The target was a DUF317 domain-containing protein from Streptomyces.

Target sequence: MTVELSSAGFRTTTERLRLHDWLLGPGQATEVIDAFPAANGDFHFIVDDRADTHIASADGRFYLGHFPAGRPGAEREGWVLAVTGTARTPGYKIVFDPDTPARLVARTVSEVLATAERL

Starting binder sequence: MKKYKKFIEELEKLHKKYNSFLDIDYDEDGDVADIILVIPGVGFVIILADEDGMEAEIYDLKNDKKIVLKLDEEEAKKLLEFIEEKLKEWRENN

Modelled complex:
Amino acid sequence: MTVELSSAGFRTTTERLRLHDWLLGPGQATEVIDAFPAANGDFHFIVDDRADTHIASADGRFYLGHFPAGRPGAEREGWVLAVTGTARTPGYKIVFDPDTPARLVARTVSEVLATAERL
Amino acid sequence: MKKYKKFIEELEKLHKKYNSFLDIDYDEDGDVADIILVIPGVGFVIILADEDGMEAEIYDLKNDKKIVLKLDEEEAKKLLEFIEEKLKEWRENN
Repeated sequence: MTVELSSAGFRTTTERLRLHDWLLGPGQATEVIDAFPAANGDFHFIVDDRADTHIASADGRFYLGHFPAGRPGAEREGWVLAVTGTARTPGYKIVFDPDTPARLVARTVSEVLATAERL
Repeated sequence: MKKYKKFIEELEKLHKKYNSFLDIDYDEDGDVADIILVIPGVGFVIILADEDGMEAEIYDLKNDKKIVLKLDEEEAKKLLEFIEEKLKEWRENN
């Protein structure tokens, strides 16, 4: 009988999924802010009179809105990420619920910022 | 609110023609509540609408300015013309 096998060697797929924390916790909106480059000038960060936050690239193609209380008529839109298209390539929109863990929004932002020039 | 119908239709035409970002939210009664749109090369616009009218907050990022406009029929037409001009300029370079 062998007893040195790692727990990974004895775990089924179901067991591995039970150990997974799907919920991640809510995090803080500042985790999203921290995903942007520290150098000012590439992005504008604006908090409006409604306490909503708007982040836009200096060239006007990237937009991220944070709506802590939701938008009028659309309370489930906590974050709205938008990239403007070109004549050749359509733009896109990603909407996150208010309960979306901030780290997931931040990683999405990081992915968009890191790969935008590959196309 | 029916008085905004033409303005909304024109914005939607610009969005479709130029692949720009336009997001229109409606309240529970089906009336326009707010609009977010992006003007490439300029910034973005937030429009808030209620029974008293529409008010646009234009964030001009190039000049670091915020412009607030009450949108009567004439100002709404001017805003649409400005938006189309900038979208057309951007399309010609992209």

Every structure and binding outcome described here was predicted by computation rather than measured.

Following Glu57→Asp in the binder, the modelled complex was about equally stable, so the parent sequence stayed. Glu57 had formed a salt bridge with target Arg50 while lying near the like-charged target Asp48. The shorter aspartate made no steady contact, so an attraction and a repulsion may have disappeared together.

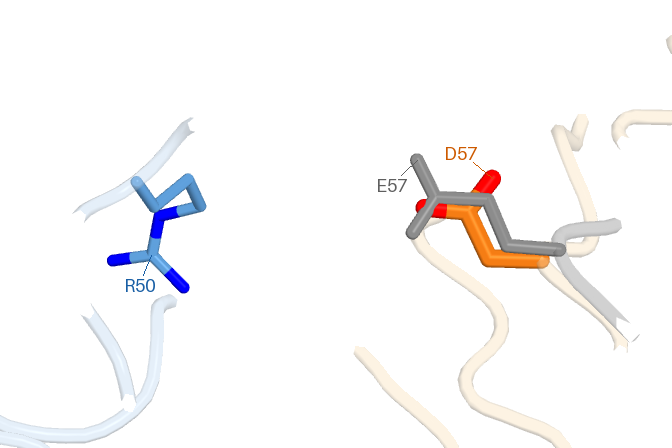
Glu57→Asp beside target Arg50, with the old side chain in gray, the new one in orange and the target in blue. Throughout, dashed lines are the polar contacts of just the one model drawn; the text follows the consensus of the predictions, so the two can differ.

With Ile36→Phe and Ile46→Asp made together, binding was predicted to be poorer, and both were discarded. Binder Ile36 had rested against target Tyr63, Phe67 and Arg71, and binder Ile46 against target His54. The new design could not be placed reliably on the target. Crowding by the ring or burial of the charge could have been responsible, but the two could not be separated.

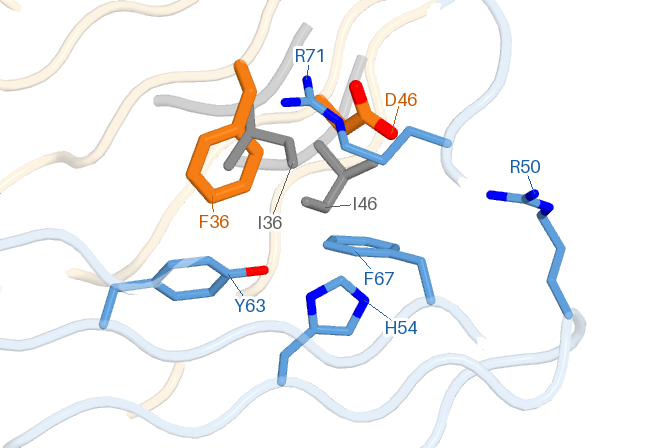
Ile36→Phe and Ile46→Asp with target Arg50, His54, Tyr63, Phe67 and Arg71.

Ile46→Met, in the binder's third strand, left an equally good predicted binder and was not kept. Methionine gave up the packing on target His54 and only grazed Arg50 and Phe67. New binder contacts with the target's Pro72 and Gly73 may have made up the difference.

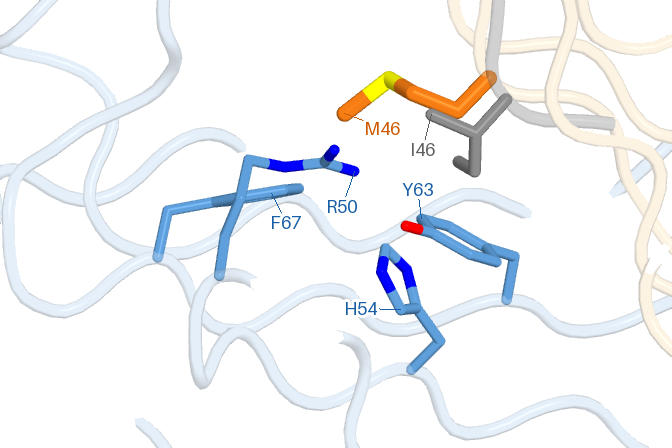
Ile46→Met with target Arg50, His54, Tyr63 and Phe67.

Following Asp23→Glu and Asp27→Thr, computed stability was much the same, and the parent sequence stood. Glu23 preserved the salt bridges to target Arg71 and Lys93, still near target Glu77, though a backbone hydrogen bond to Arg71 was lost. Binder position 27 hardly reached target Gly73 with either side chain.

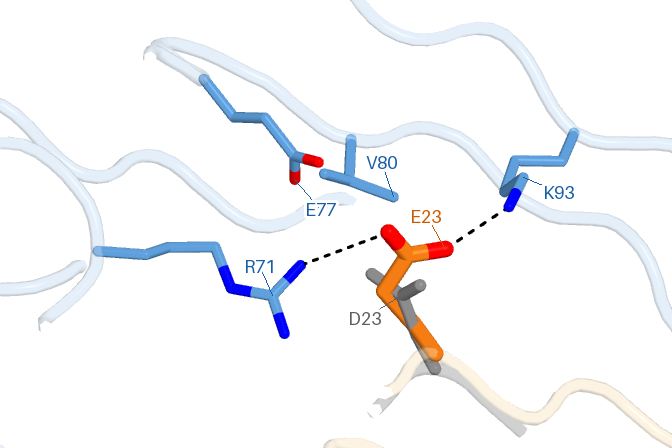
Asp23→Glu with target Arg71, Glu77, Val80 and Lys93.

With Ile36→Leu, expected binding was comparable, and isoleucine stayed. Leucine lost contact with target Phe67 but still lay against Tyr63 and Arg71, suggesting that this second-strand position tolerated some variation in aliphatic shape.

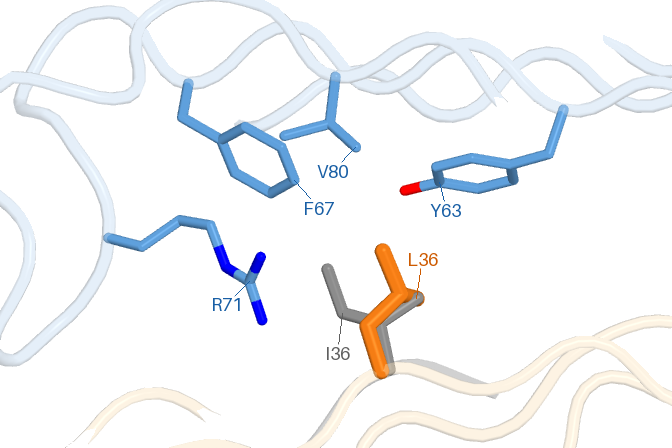
Ile36→Leu with target Tyr63, Phe67, Arg71 and Val80.

Ile36→Asp with Glu57→Gln gave a weaker predicted binder, and neither was retained. No dependable bound arrangement emerged. The pair put a carboxylate where isoleucine had met target Tyr63 and Phe67, and removed the charge that had paired with target Arg50. The aspartate seemed the likelier culprit, since losing that salt bridge had been harmless before, but it was not tested alone.

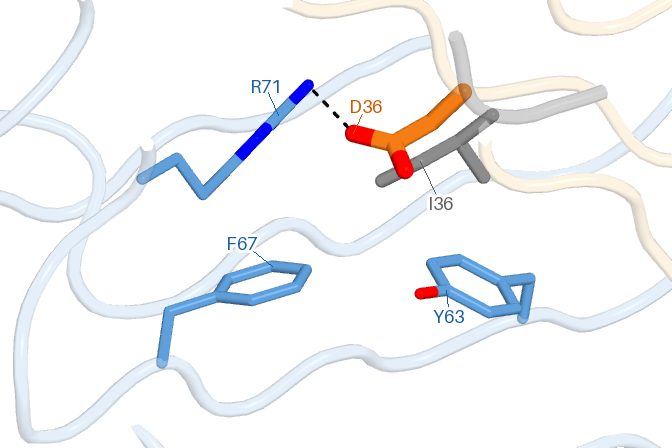
Ile36→Asp with target Tyr63, Phe67 and Arg71.

Following Arg91→Asp, the modelled complex was more stable, and this design became the parent sequence. Arg91, in the binder's second helix, had leaned on target Ala87, which aspartate scarcely reached. The contacts did not explain the gain, although a negative charge might suit a target loop that also carries Arg88.

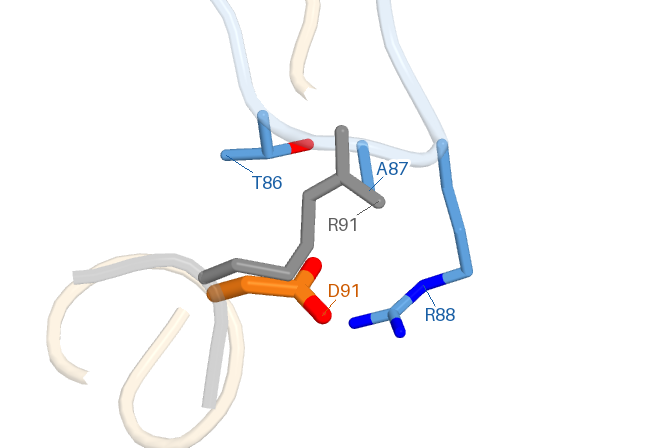
Arg91→Asp with target Thr86, Ala87 and Arg88.

With Asp25→Lys, predicted binding was far better, and the change was carried forward. Asp25, in the binder's first strand, had formed a salt bridge with target Arg71 but sat close to target Glu77. Lysine paired with Glu77 instead and laid its long chain against target Arg71, Gly73 and Ala74. The new salt bridge and broader packing apparently outweighed the nearby positive charges of target Arg71 and Lys93. Binder Asp23 and Asp34 remained to partner Arg71, which may have made the reversal affordable.

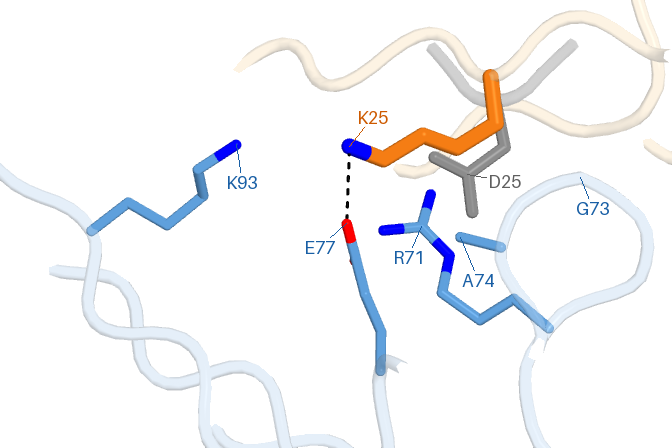
Asp25→Lys with target Arg71, Gly73, Ala74, Glu77 and Lys93.

Leu48→Glu left a weaker binder in the prediction and was dropped. Leucine, in the third strand, had packed against target Arg50. Glutamate, despite its complementary charge, only brushed that residue, and binder Glu57 lost its own salt bridge to it. Binder Asp23 and Asp34 also lost contacts with target Arg71. Arg50 seemed to serve position 48 better as a packing surface than as a charge partner.

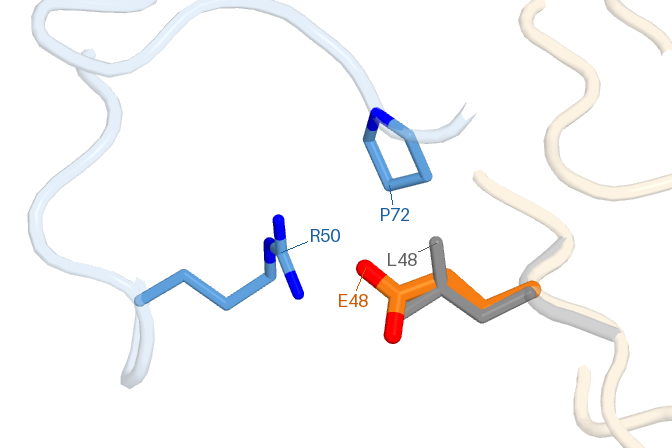
Leu48→Glu with target Arg50 and Pro72.

Following Asp34→Ser, computed stability rose, and serine entered the parent sequence. Aspartate, in the second strand, had touched target Pro72 and formed a salt bridge with Arg71. Serine gave up Arg71 but stayed against Pro72 and hydrogen-bonded to its backbone. Binder Leu48 also reached Pro72, while binder Lys66 lost its salt bridge to target Asp49. A close fit to this loop was evidently worth more than the two ion pairs.

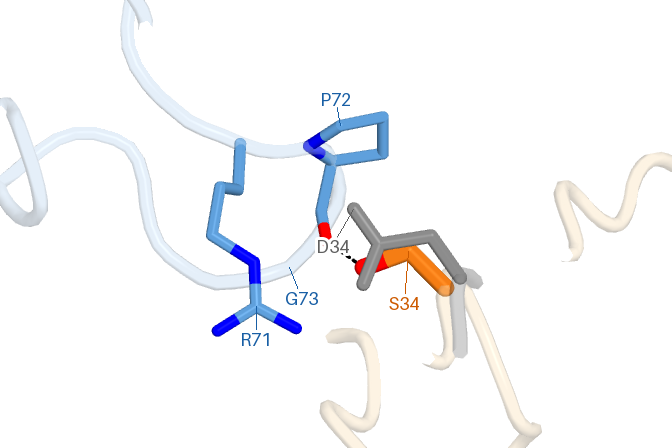
Asp34→Ser with target Arg71, Pro72 and Gly73.

With Pro40→Ala, binding was expected to be comparable, so proline remained. This binder loop residue had rested on target Thr84. Alanine instead touched target Arg61 and made a backbone hydrogen bond with Gly60, while binder Asn19 lost contacts with target Ala87, Thr89 and Pro90. The gains and losses seemed to cancel.

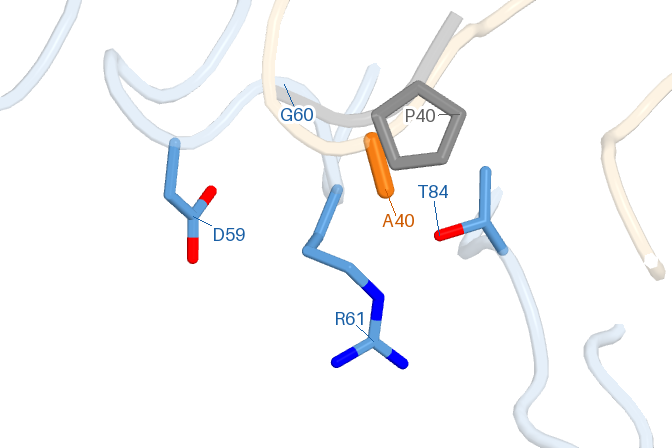
Pro40→Ala with target Asp59, Gly60, Arg61 and Thr84.

Ile36→Val gave an equally good predicted binder and was not adopted. The smaller valine kept target Tyr63 but exchanged Phe67 and Arg71 for His54 as the binder shifted position. Binder Asn19 traded its bonds to target Gly85 and Thr86 for one to Thr84, and binder Phe21 picked up target Gly60 and Tyr63.

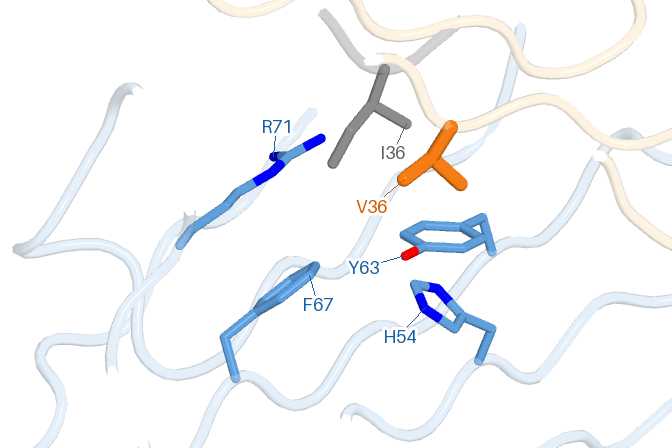
Ile36→Val with target His54, Tyr63, Phe67 and Arg71.

Following Glu57→Arg, the modelled complex was about as stable as before, and the parent sequence was retained. Arginine replaced the salt bridge to target Arg50 with one to target Asp49, while binder Leu48 lost its packing on target Arg50 and Pro72. With both charges on offer in the target, this fourth-strand position showed no clear preference.

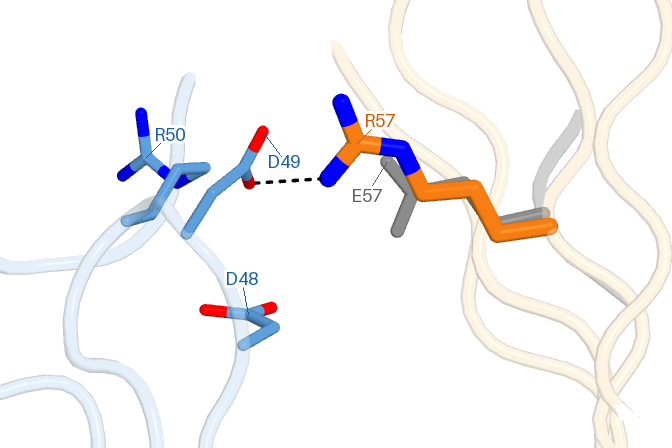
Glu57→Arg with target Asp48, Asp49 and Arg50.

With Phe44→Leu, predicted binding was poorer, and phenylalanine stayed. Its ring, on the binder's third strand, had spanned target Ile46, His54, Ala56 and Tyr63, whereas leucine reached only the first two. Despite some new packing elsewhere, binder Asn19 lost its hydrogen bonds to the backbone of target Gly85, Thr86 and Ala87. The larger ring probably both covered the patch and held the binder in register.

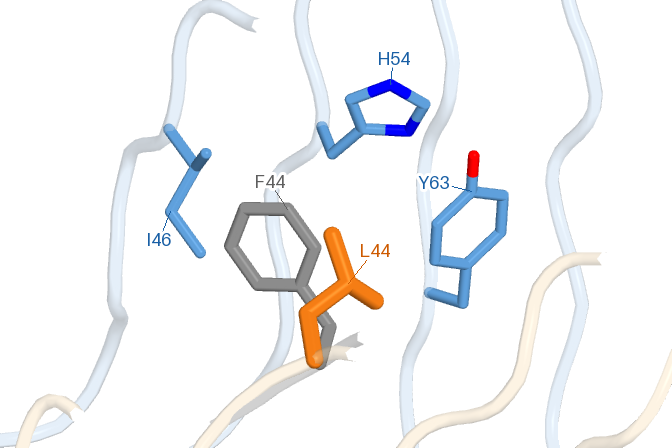
Phe44→Leu, with the old binder laid onto the new pose, beside target Ile46, His54 and Tyr63.

Val38→Leu with Trp90→Tyr made a stronger predicted binder, and both were carried forward. In the parent sequence, Val38 on the second strand had touched only target Thr84, while leucine reached Tyr63 and Ala82 as well. Tyr90 lay against target Arg61, as tryptophan had. Fuller hydrophobic packing at position 38 was a plausible explanation, but neither change was tried alone.

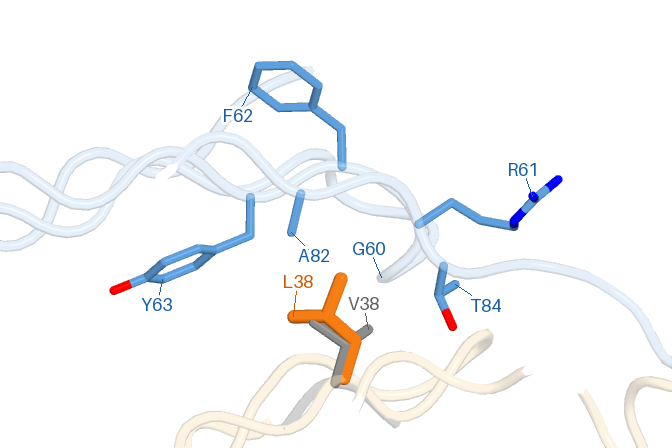
Val38→Leu with target Gly60, Arg61, Phe62, Tyr63, Ala82 and Thr84.

Following Ser34→Ile, the modelled complex was far less stable, and serine was kept. Isoleucine could not supply the side-chain hydrogen bond to the backbone of target Pro72 and made only glancing contact with it and Arg71. Binder Lys25 came off target Gly73, and binder Tyr18 lost a backbone bond to target Ala87. A bulky, branched, nonpolar residue apparently fitted this loop poorly.

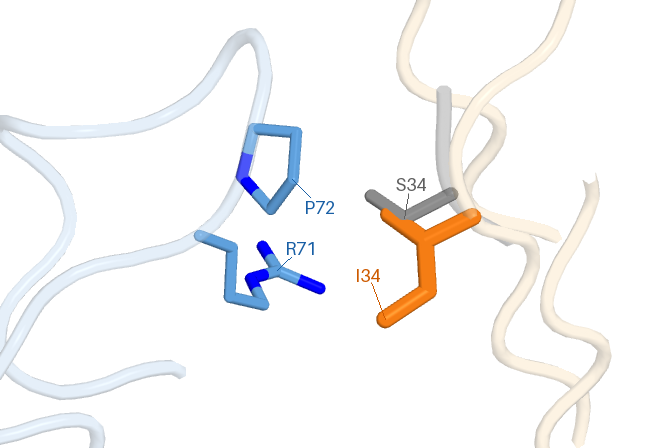
Ser34→Ile with target Arg71 and Pro72.

The best design therefore carried Asp25→Lys, Asp34→Ser, Val38→Leu, Trp90→Tyr and Arg91→Asp. It was predicted to bind far better than the starting sequence, with a confidently modelled interface.

Final binder sequence: MKKYKKFIEELEKLHKKYNSFLDIKYDEDGDVASIILLIPGVGFVIILADEDGMEAEIYDLKNDKKIVLKLDEEEAKKLLEFIEEKLKEYDENN

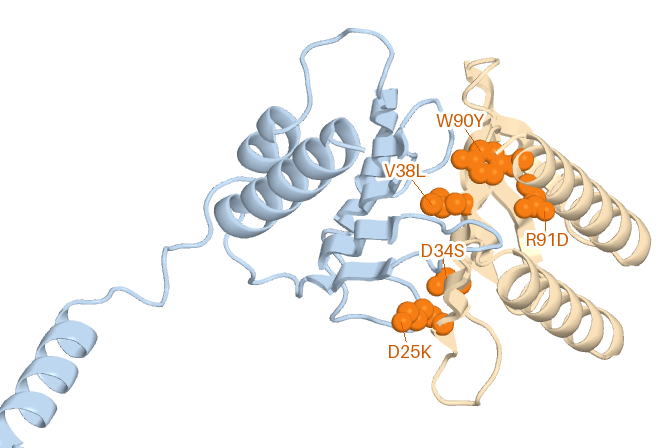
The final complex, with the target in pale blue, the binder in pale orange and the side chains that differ from the start as orange spheres.

The predictions favored a binder that covered the target's strand surface around His54, Tyr63 and Ala82 with hydrophobic side chains. That meant phenylalanine rather than leucine at binder position 44, an aliphatic residue at 36, and isoleucine or methionine at 46. Leucine at 38 was favored in combination with tyrosine at 90. Along the target's Arg71 to Glu77 loop, they favored lysine at binder position 25 to reach Glu77, with an acid retained at 23 for Arg71 and Lys93, and a small hydrogen-bonding serine at 34 against Pro72. Binder Asn19 held the backbone of target Gly85 to Ala87, and aspartate was preferred to arginine at binder position 91, while 40 and 57 were permissive.

The modelling argued against isoleucine at binder position 34, a smaller side chain at 44 and an acid in place of Leu48. Acids at 36 or 46 and phenylalanine at 36 were also suspect, though each was seen only in a paired change. Around the target's arginines, packing and backbone hydrogen bonds often appeared to matter more than an opposite charge.